Target, a ChrR-like cupin domain-containing protein from Actinomycetota: MSAEITEDALALRPLKALTLGERVIDPQDIPWVPYEGHPGIFVKPLRLNRKTGVWANLTKVVGASQINRHYHVGPVTGYVLEGSWYYAEKDWVARAGMVVWEPPGDIHTLMSNEEGTVTLFILEGALLYVDEHDNVVGHDDVLSHMKLYVDYCASQGLEPVDLDY

Starting design, a 70-residue minibinder: SSYYYFYDFYALYNQYFNDFYREIQNNEELRQVFSSRELLQLIAVLYYVLRRFFLAEFDEFDFDSDSDDD

Here is the predicted structure of the unmutated complex.
């Protein structure tokens, strides 16, 4: 499928119409999107599959910052491309070249140092943002990231790539 | 095509899940039995099912065909 952008790329297709086909995505064709609610963090979406709820992105943290405390509904695979990050709640550090796999049900706060990081994340389900009493105050998933991406492209005069594969 | 525009769809989706979280977390009967952490785990378990139910509430997301005769 060509990466051509059309008005139809902004419309959600019926789930019955989704097909699993070969796709090659060049990250250079996709902008770094400011991650709403997380200053200093940017995401570059690579896959946003509505049917399965699988999503994948590059996450860039510029300087010392954090992804707020959250609960993972599904498992996460991370591969660190640059720099390092860690969880406030744990003693290990994820650095370039490492693979991190996280089971469903972890609650953590992703932290980065001044060197920042670029990490590939492959996710299922949602991140449930939680307050200090473990009450859900928001979430991120395929659809919230699809909205974030589409909103950013519109603000920049860009046509979004069809990432619903 | 019976599908909503994406922005209208997302607004309904977002409200659906916010209402769900609130209903579970503020349910007095559930709070007498479950801790906040346990209610969070319940929400997480149900997320996948409720996403499917929400999608099935719209004709264009119905996985059963509209092959019924008119």
């Amino acid at each position: 499928m060509s990466a051509e952008i059309t008005e139809d790329a902004l419309a959600l297709r019926p789930l019955k119409a989704l097909t699993l086909g070969e796709r090659v995505i060049d990250p250079q064709d996709i902008p770094w999107v400011p991650y709403e609610g997380h200053p200093g963090i940017f995401v570059k979406p690579l896959r946003l599959n509505r049917k399965t709820g699988v999503w994948a992105n590059l996450t860039k943290v510029v300087g010392a910052s954090q992804i707020n405390r959250h609960y993972h509904v599904g498992p996460v695979t991370g591969y660190v491309l640059e720099g390092s990050w860690y969880y406030a709640e744990k003693d290990w550090v994820a650095r370039a070249g490492m693979v991190v796999w996280e089971p469903p049900g972890d609650i953590h706060t992703l932290m980065s140092n001044e060197e920042g990081t670029v990490t590939l994340f492959i996710l299922e389900g949602a991140l449930l943002y939680v307050d200090e009493h473990d009450n859900v105050v928001g979430h991120d998933d395929v659809l919230s990231h699809m909205k974030l991406y589409v909103d950013y492209c519109a603000s920049q005069g860009l046509e979004p790539v069809d990432l619903d594969y | 095509s019976s599908y909503y525009y994406f922005y209208d769809f997302y607004a309904l989706y977002n409200q659906y899940f916010n209402d769900f979280y609130r209903e579970i977390q503020n349910n007095e009967e559930l709070r007498q039995v479950f801790s906040s952490r346990e209610l969070l785990q319940l929400i997480a378990v149900l997320y996948y099912v409720l996403r499917r139910f929400f999608l099935a509430e719209f004709d264009e997301f119905d996985f059963d065909s509209d092959s019924d005769d008119d």

The binder began with two helices against the target. Helix 1 ran from the target's Leu143, Lys147 and Asp151 past Asp141 and His139 to Val136, while helix 3 lay over its Tyr71, Val73, Leu128 and Asp134. Nothing here was measured: every structure and outcome came from a predictive model.

## Trial 1: Y3H/Y7L/L40P/E60D

Applied to the starting design, Y3H/Y7L/L40P/E60D was predicted to disfavor binding strongly. Binder Leu40 had packed against the target's Tyr71, Leu128, Val130 and Asp134, whereas proline reached only Tyr71. Leu7 lost the tyrosine's hydrogen bond to target Asp151, although His3 made one instead, and position 60 stayed out of contact. A proline disrupting helix 3 was a plausible culprit, but it was not tested alone.

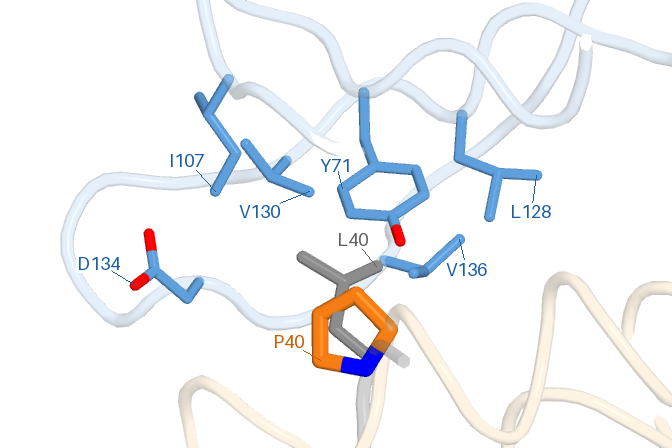
L40P beside target Tyr71, Leu128, Val130 and Asp134, with the old side chain gray, the new one orange and target residues blue. Each close-up shows one of several predicted models, with close polar atoms joined by dashes; the discussion ignores those that don't recur across predictions.

## Trial 2: F61W

With F61W, the binder was predicted to hold the target about as tightly as before. Neither aromatic made steady contact, so the larger ring probably had nothing to grip. A few contacts changed elsewhere, with no net effect.

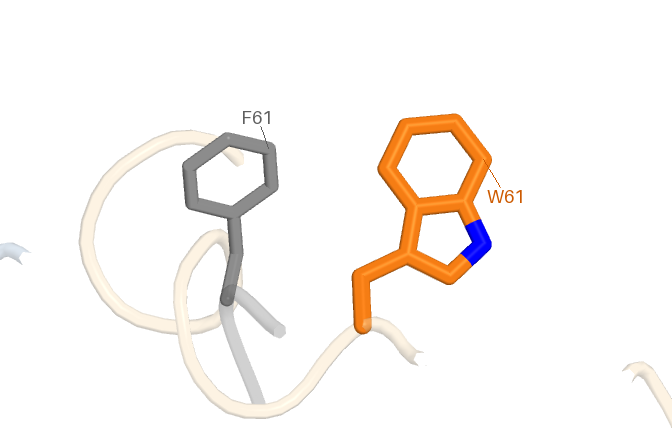
F61W, with the old binder overlaid on the new pose and no target residue near enough to draw.

## Trial 3: Y47G

Y47G seemed to enhance predicted affinity, and it became the running best. That was surprising, because binder Tyr47 had packed on the target's Val73, Gly125, Ala126 and Asp141 and hydrogen-bonded to Asp141, while glycine touched nothing. The pose shifted, however: binder Asn14 gained a hydrogen bond to target His139, Tyr7 reached target Val150, and Ile43 met target Val136. The ring may have been propping the binder out of a better overall fit.

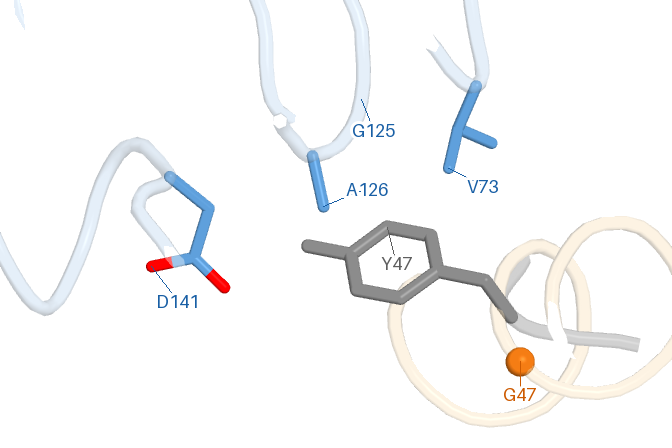
Y47G near target Val73, Gly125, Ala126 and Asp141.

## Trial 4: Y21S

Y21S appeared to hurt modelled binding badly. Binder Tyr21 had covered the target's Leu128, Val136 and His139 and hydrogen-bonded to the histidine, and serine did none of this. Binder Phe17 picked up Leu128 and His139 without rescuing the design. This patch probably needed a large ring with a polar tip.

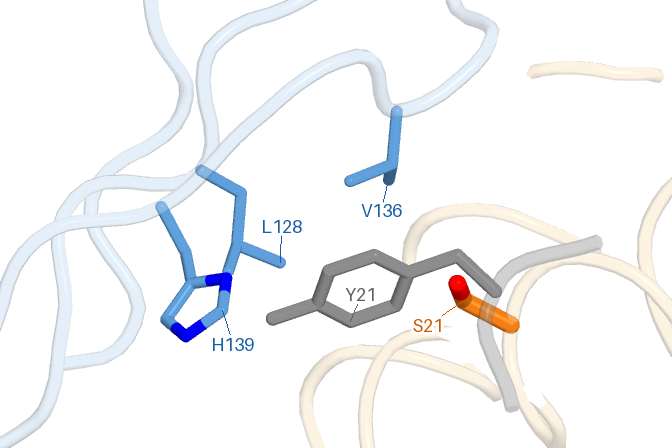
Y21S facing target Leu128, Val136 and His139.

## Trial 5: L55M

Introduced into the running best, L55M produced no net change in predicted binding. Methionine kept the leucine's packing on the target's Arg50 and Leu143 but lost Val142. A flexible hydrophobe of similar size was apparently an adequate substitute.

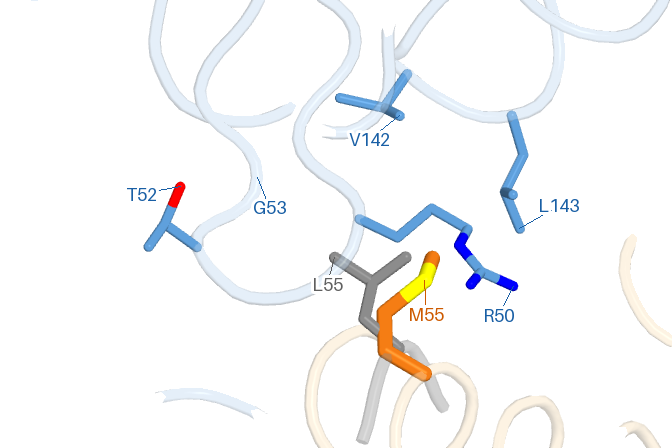
L55M among target Arg50, Val142 and Leu143.

## Trial 6: F6E/F9L/R31K/A44F

Under F6E/F9L/R31K/A44F, interaction with the target was predicted to be heavily disfavored. The binder could not be placed reliably, so there were no new contacts to read. Previously, its Phe6 had packed on target Met146 and Lys147 and its Ala44 on target Tyr71, while Phe9 and Arg31 were marginal. A charge on the methionine or a ring crowded against the tyrosine could each have done the damage.

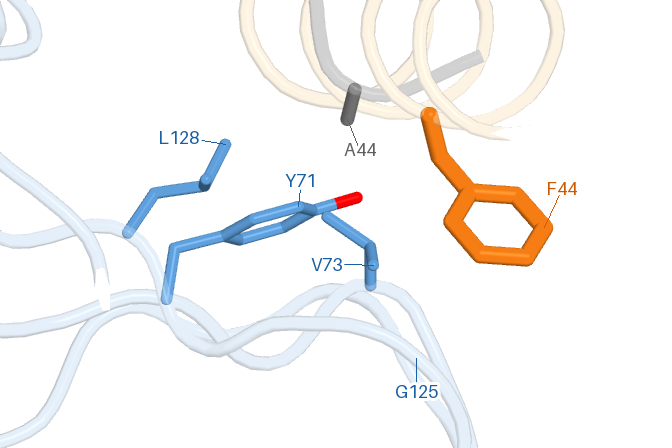
A44F near target Tyr71, Val73, Gly125 and Leu128.

## Trial 7: L40I

Applied to the running best, L40I was computed to be binding-neutral. Isoleucine retained the target's Tyr71, Val130 and Asp134 and added Val136. This largely hydrophobic patch seemed to accept either isomer, and the extra contact was not enough for the mutation to be kept.

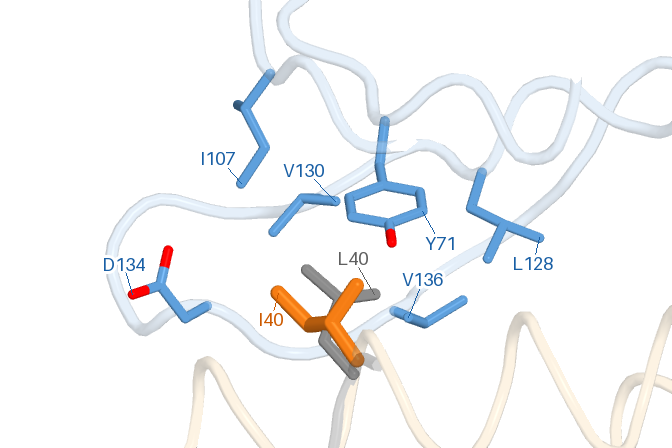
L40I against target Tyr71, Val130, Asp134 and Val136.

## Trial 8: S2T

The S2T binder was expected to bind much like the running best. Position 2 lay in the binder's N-terminal loop and made no steady contact as either residue. Some packing on target Val142 and Leu143 lapsed elsewhere, without evident cost.

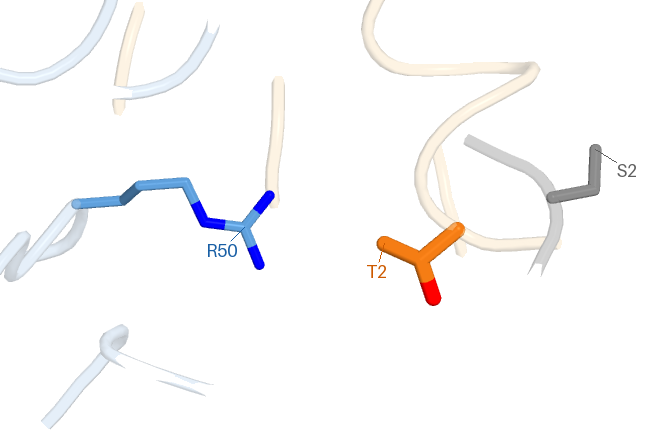
S2T and target Arg50, with the old binder overlaid on the new pose.

## Trial 9: F6Y/Y48Q/F58W/D62N

F6Y/Y48Q/F58W/D62N seemed to diminish predicted affinity. Binder Tyr6, Gln48 and Trp58 preserved their predecessors' packing, and Tyr6 added a hydrogen bond to the backbone of target Lys147. Neutral Asn62, though, gave up the salt bridge to target Arg50, and binder Asp59 lost its bridge to target Lys51. Weaker charge pairing with that basic loop may have been responsible, although no mutation was isolated.

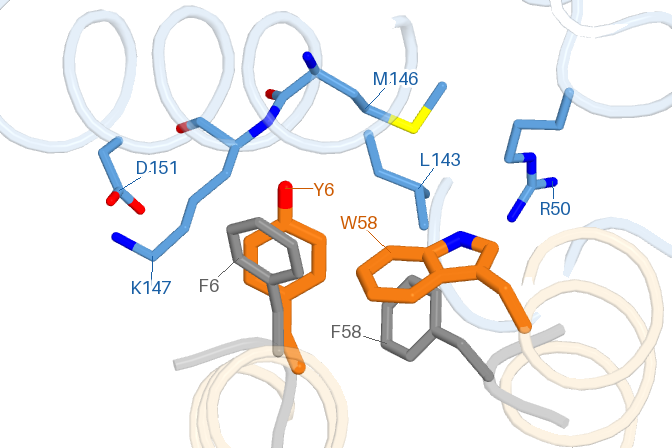
F6Y and F58W with target Arg50, Leu143, Met146 and Lys147.

## Trial 10: Y13S/R31N/R52I/D59Q

Y13S/R31N/R52I/D59Q looked very harmful to modelled binding. Binder Tyr13 had packed on the target's Asp141 and Leu143 and hydrogen-bonded to the aspartate, whereas serine only grazed Leu143. Gln59 traded the salt bridge with target Lys51 for a hydrogen bond to its backbone. Ile52 lost the arginine's contact with target Thr52, and position 31 had contributed little. The missing ring and missing charge were both reasonable suspects.

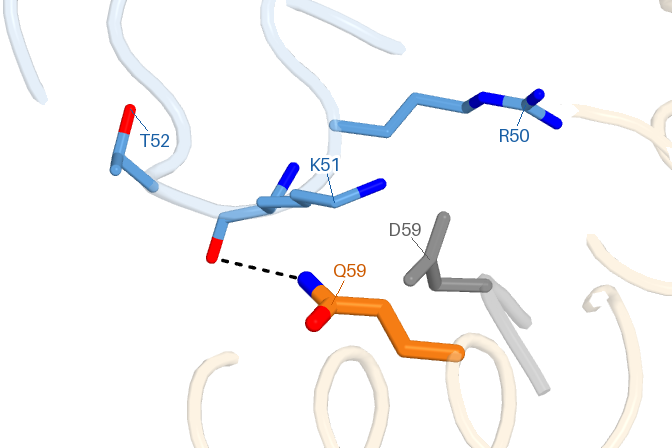
D59Q beside target Arg50, Lys51 and Thr52.

## Trial 11: Y10D

Introduced into the running best, Y10D produced a loss in predicted binding. Binder Tyr10 had lain across Leu143, Ser144 and Lys147 on a target helix. Aspartate only brushed the leucine and lysine, and the pose moved. An acid near a lysine might look attractive, but no salt bridge formed, and the ring's broad surface was probably worth more.

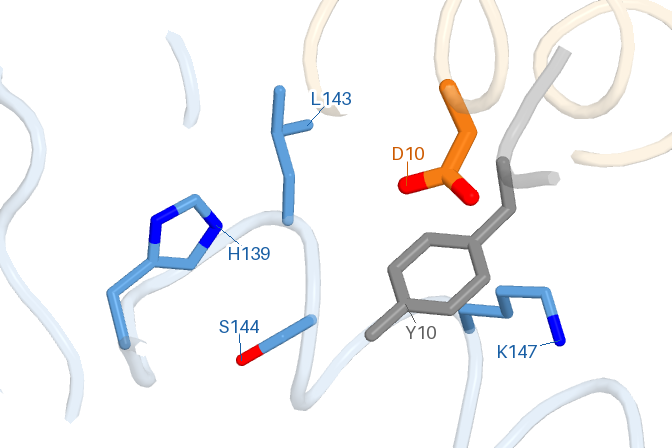
Y10D opposite target Leu143, Ser144 and Lys147.

## Trial 12: Y3I/F17Y/L40I/D59T

With Y3I/F17Y/L40I/D59T, the modelled interaction was sharply disfavored. Binder Ile3 kept target Val150 but lost Pro160, and Thr59 lost target Lys51 altogether. Tyr17 packed on target His139, while binder Asn14 stopped hydrogen-bonding to it and the pose shifted. Ile40 held target Tyr71 and Asp134 but not Val130. Since L40I had been harmless alone, the cause probably lay with the other mutations or their combination.

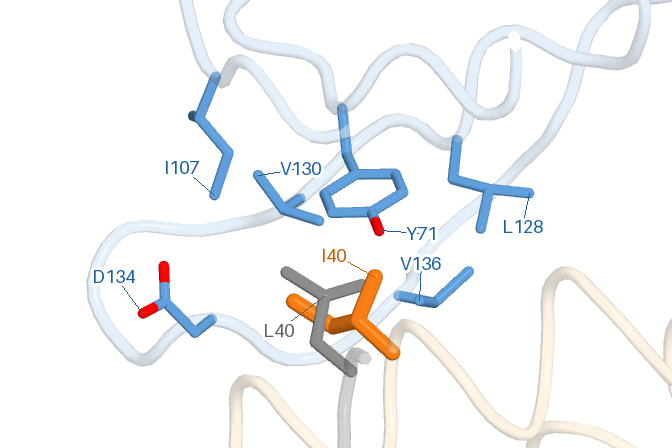
L40I in this combination, near target Tyr71, Val130 and Asp134.

## Trial 13: F6I

Applied to the running best, F6I was neutral for predicted binding. Isoleucine packed on the target's Met146 and Lys147 as phenylalanine had, suggesting that an aromatic ring was unnecessary there. Binder Tyr3 gained contacts near the target's C-terminus, to no net benefit.

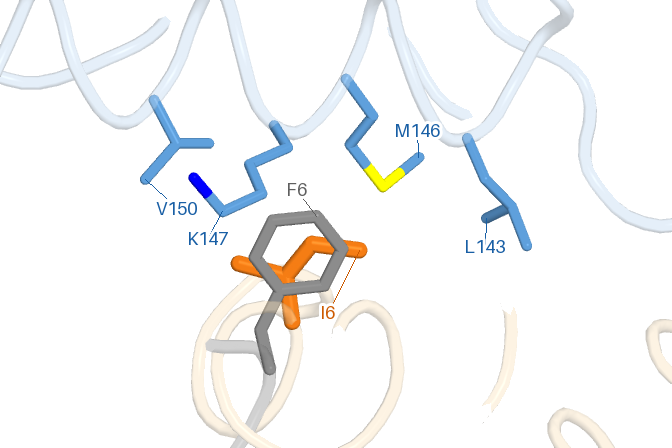
F6I against target Met146 and Lys147.

## Trial 14: S2T/Y4Q/L40I/F58L

The S2T/Y4Q/L40I/F58L binder was predicted to bind more tightly, and it became the running best, with Gly47 retained. Positions 2 and 4 made no steady contact before or after. Ile40 again added target Val136, Leu58 kept target Arg50 but released Leu143, and binder Ala44 gained target Val73. S2T and L40I had each been neutral alone, so the gain presumably involved Y4Q, F58L or the combination. The contacts did not clearly explain it.

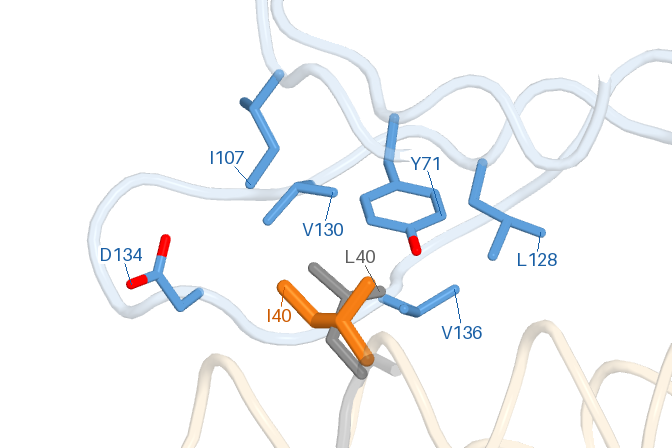
L40I packed among target Tyr71, Val130, Asp134 and Val136.

## Trial 15: Y21K/R22D/R52A/F63A

Y21K/R22D/R52A/F63A appeared to lower computed affinity. Binder Lys21 packed on target Val136 and hydrogen-bonded to its backbone, but abandoned the tyrosine's contacts with Leu128, Gly138 and His139. The other mutated positions had touched the target lightly or not at all. Together with Y21S, this pointed to the lost ring as the likeliest cause.

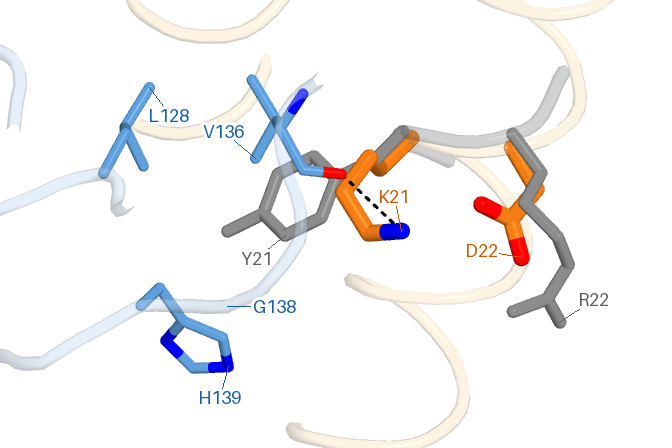
Y21K and R22D near target Leu128, Val136, Gly138 and His139.

## Trial 16: L55V

L55V seemed to hurt predicted binding severely. Binder Leu55 had packed on target Leu143, which valine scarcely reached. The pose shifted, and binder Asn14 and Tyr21 both lost their hydrogen bonds to target His139. As methionine had been tolerated earlier, the position probably needed reach as well as hydrophobicity. Valine's lower helix propensity may also have contributed.

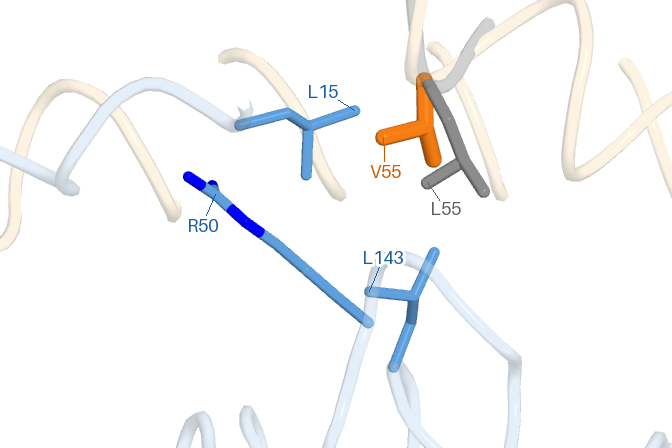
L55V near target Leu15, Arg50 and Leu143, with the old binder overlaid on the new pose.

## Trial 17: Y10E/Y13M/R51F/D62E

Introduced into the running best, Y10E/Y13M/R51F/D62E produced a large loss in modelled binding. Binder Glu10 and Met13 each held only target Leu143. Target Asp141 lost both its hydrogen bond from binder Tyr13 and its salt bridge from binder Arg51, receiving only packing from Phe51. Glu62 preserved the bridge to target Arg50. Leaving Asp141 without those polar partners plausibly added to the cost of removing Tyr10.

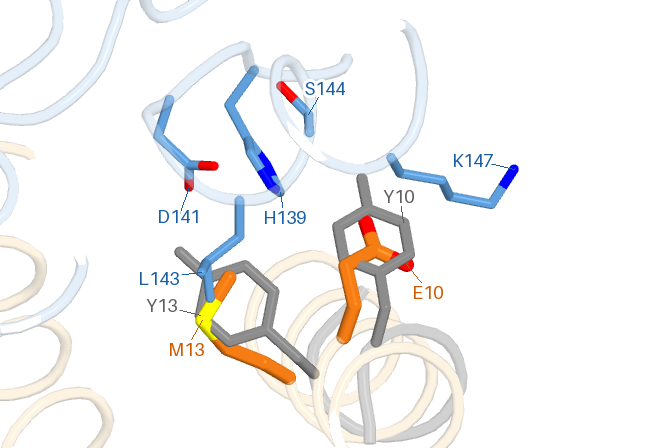
Y10E and Y13M facing target Asp141, Leu143, Ser144 and Lys147.

## Trial 18: Y48R

Under Y48R, the predicted interaction was essentially unaffected. Binder Tyr48 had no steady contact by this stage, while arginine packed on target Val73 and formed a salt bridge with Glu124. The pair may have been too exposed to water to add much, and the mutation was not kept.

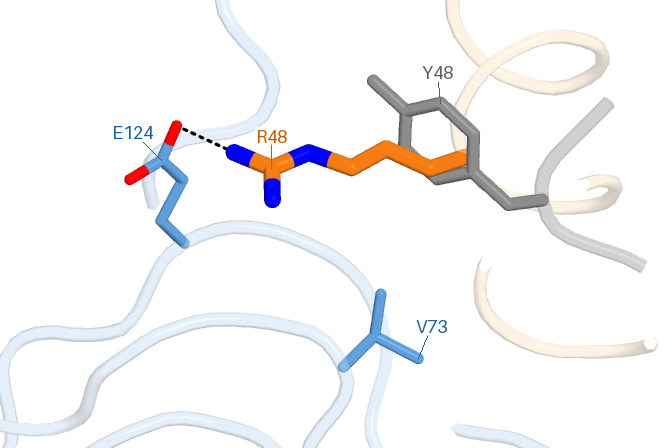
Y48R with target Val73 and Glu124.

## Trial 19: G47Y

Applied to the running best, G47Y disfavored binding in the model. The restored tyrosine packed on the target's Gly125, Ala126 and Asp141 and hydrogen-bonded to Asp141 again. But the pose shifted, and binder Asn14 lost target His139, Tyr13 lost its packing on target Asp141, and Tyr21 lost target Leu128. This mirrored trial 3 and supported the idea that bulk here compromised the fit of helix 1.

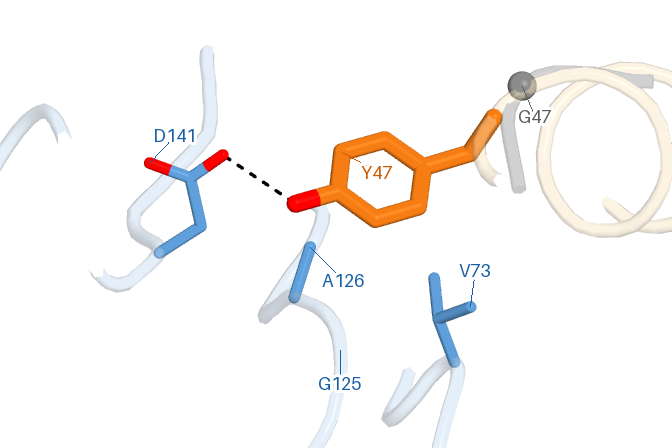
G47Y against target Gly125, Ala126 and Asp141.

## The final design

The best design overall came from trial 14 and carried S2T/Y4Q/L40I/Y47G/F58L. It was predicted to bind far better than the start, with a confidently modelled interface.

Final sequence: STYQYFYDFYALYNQYFNDFYREIQNNEELRQVFSSRELIQLIAVLGYVLRRFFLAELDEFDFDSDSDDD

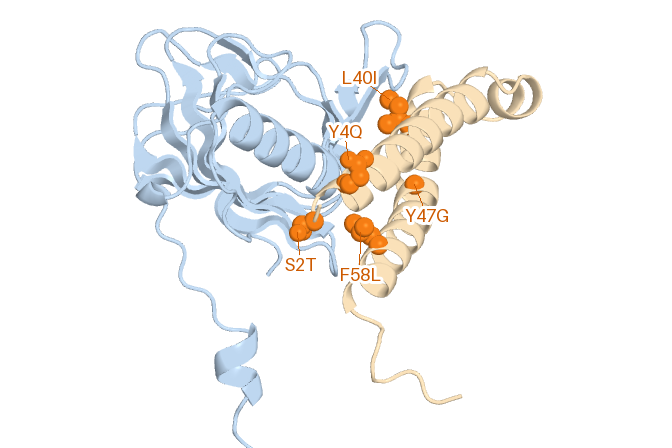
The final complex, with the target pale blue, the binder pale orange and side chains that differ from the start as orange spheres.

## What this target wants from a binder

Along binder helix 1, the predictions favored tyrosine at 21, against target Leu128, Val136 and His139, and at 10, across target Leu143, Ser144 and Lys147. Binder Tyr13 and Arg51 looked useful as partners for target Asp141, though they were changed only alongside other residues. Binder Asn14 hydrogen-bonded to target His139 in both improved designs, and position 6 accepted either phenylalanine or isoleucine.

Along helix 3, the predictions favored leucine or isoleucine at 40, glycine over tyrosine at 47, and leucine or methionine at 55 to reach target Leu143. Grouped mutations more tentatively supported a small residue at 44 and acids at 59 and 62, facing target Lys51 and Arg50.

The clearest things to avoid were serine at 21, aspartate at 10, valine at 55 and tyrosine at 47, with proline at 40 also suspect. Extra contacts did not reliably improve predicted binding, and one well-connected side chain was better removed, apparently because the rest of the binder then sat more favorably.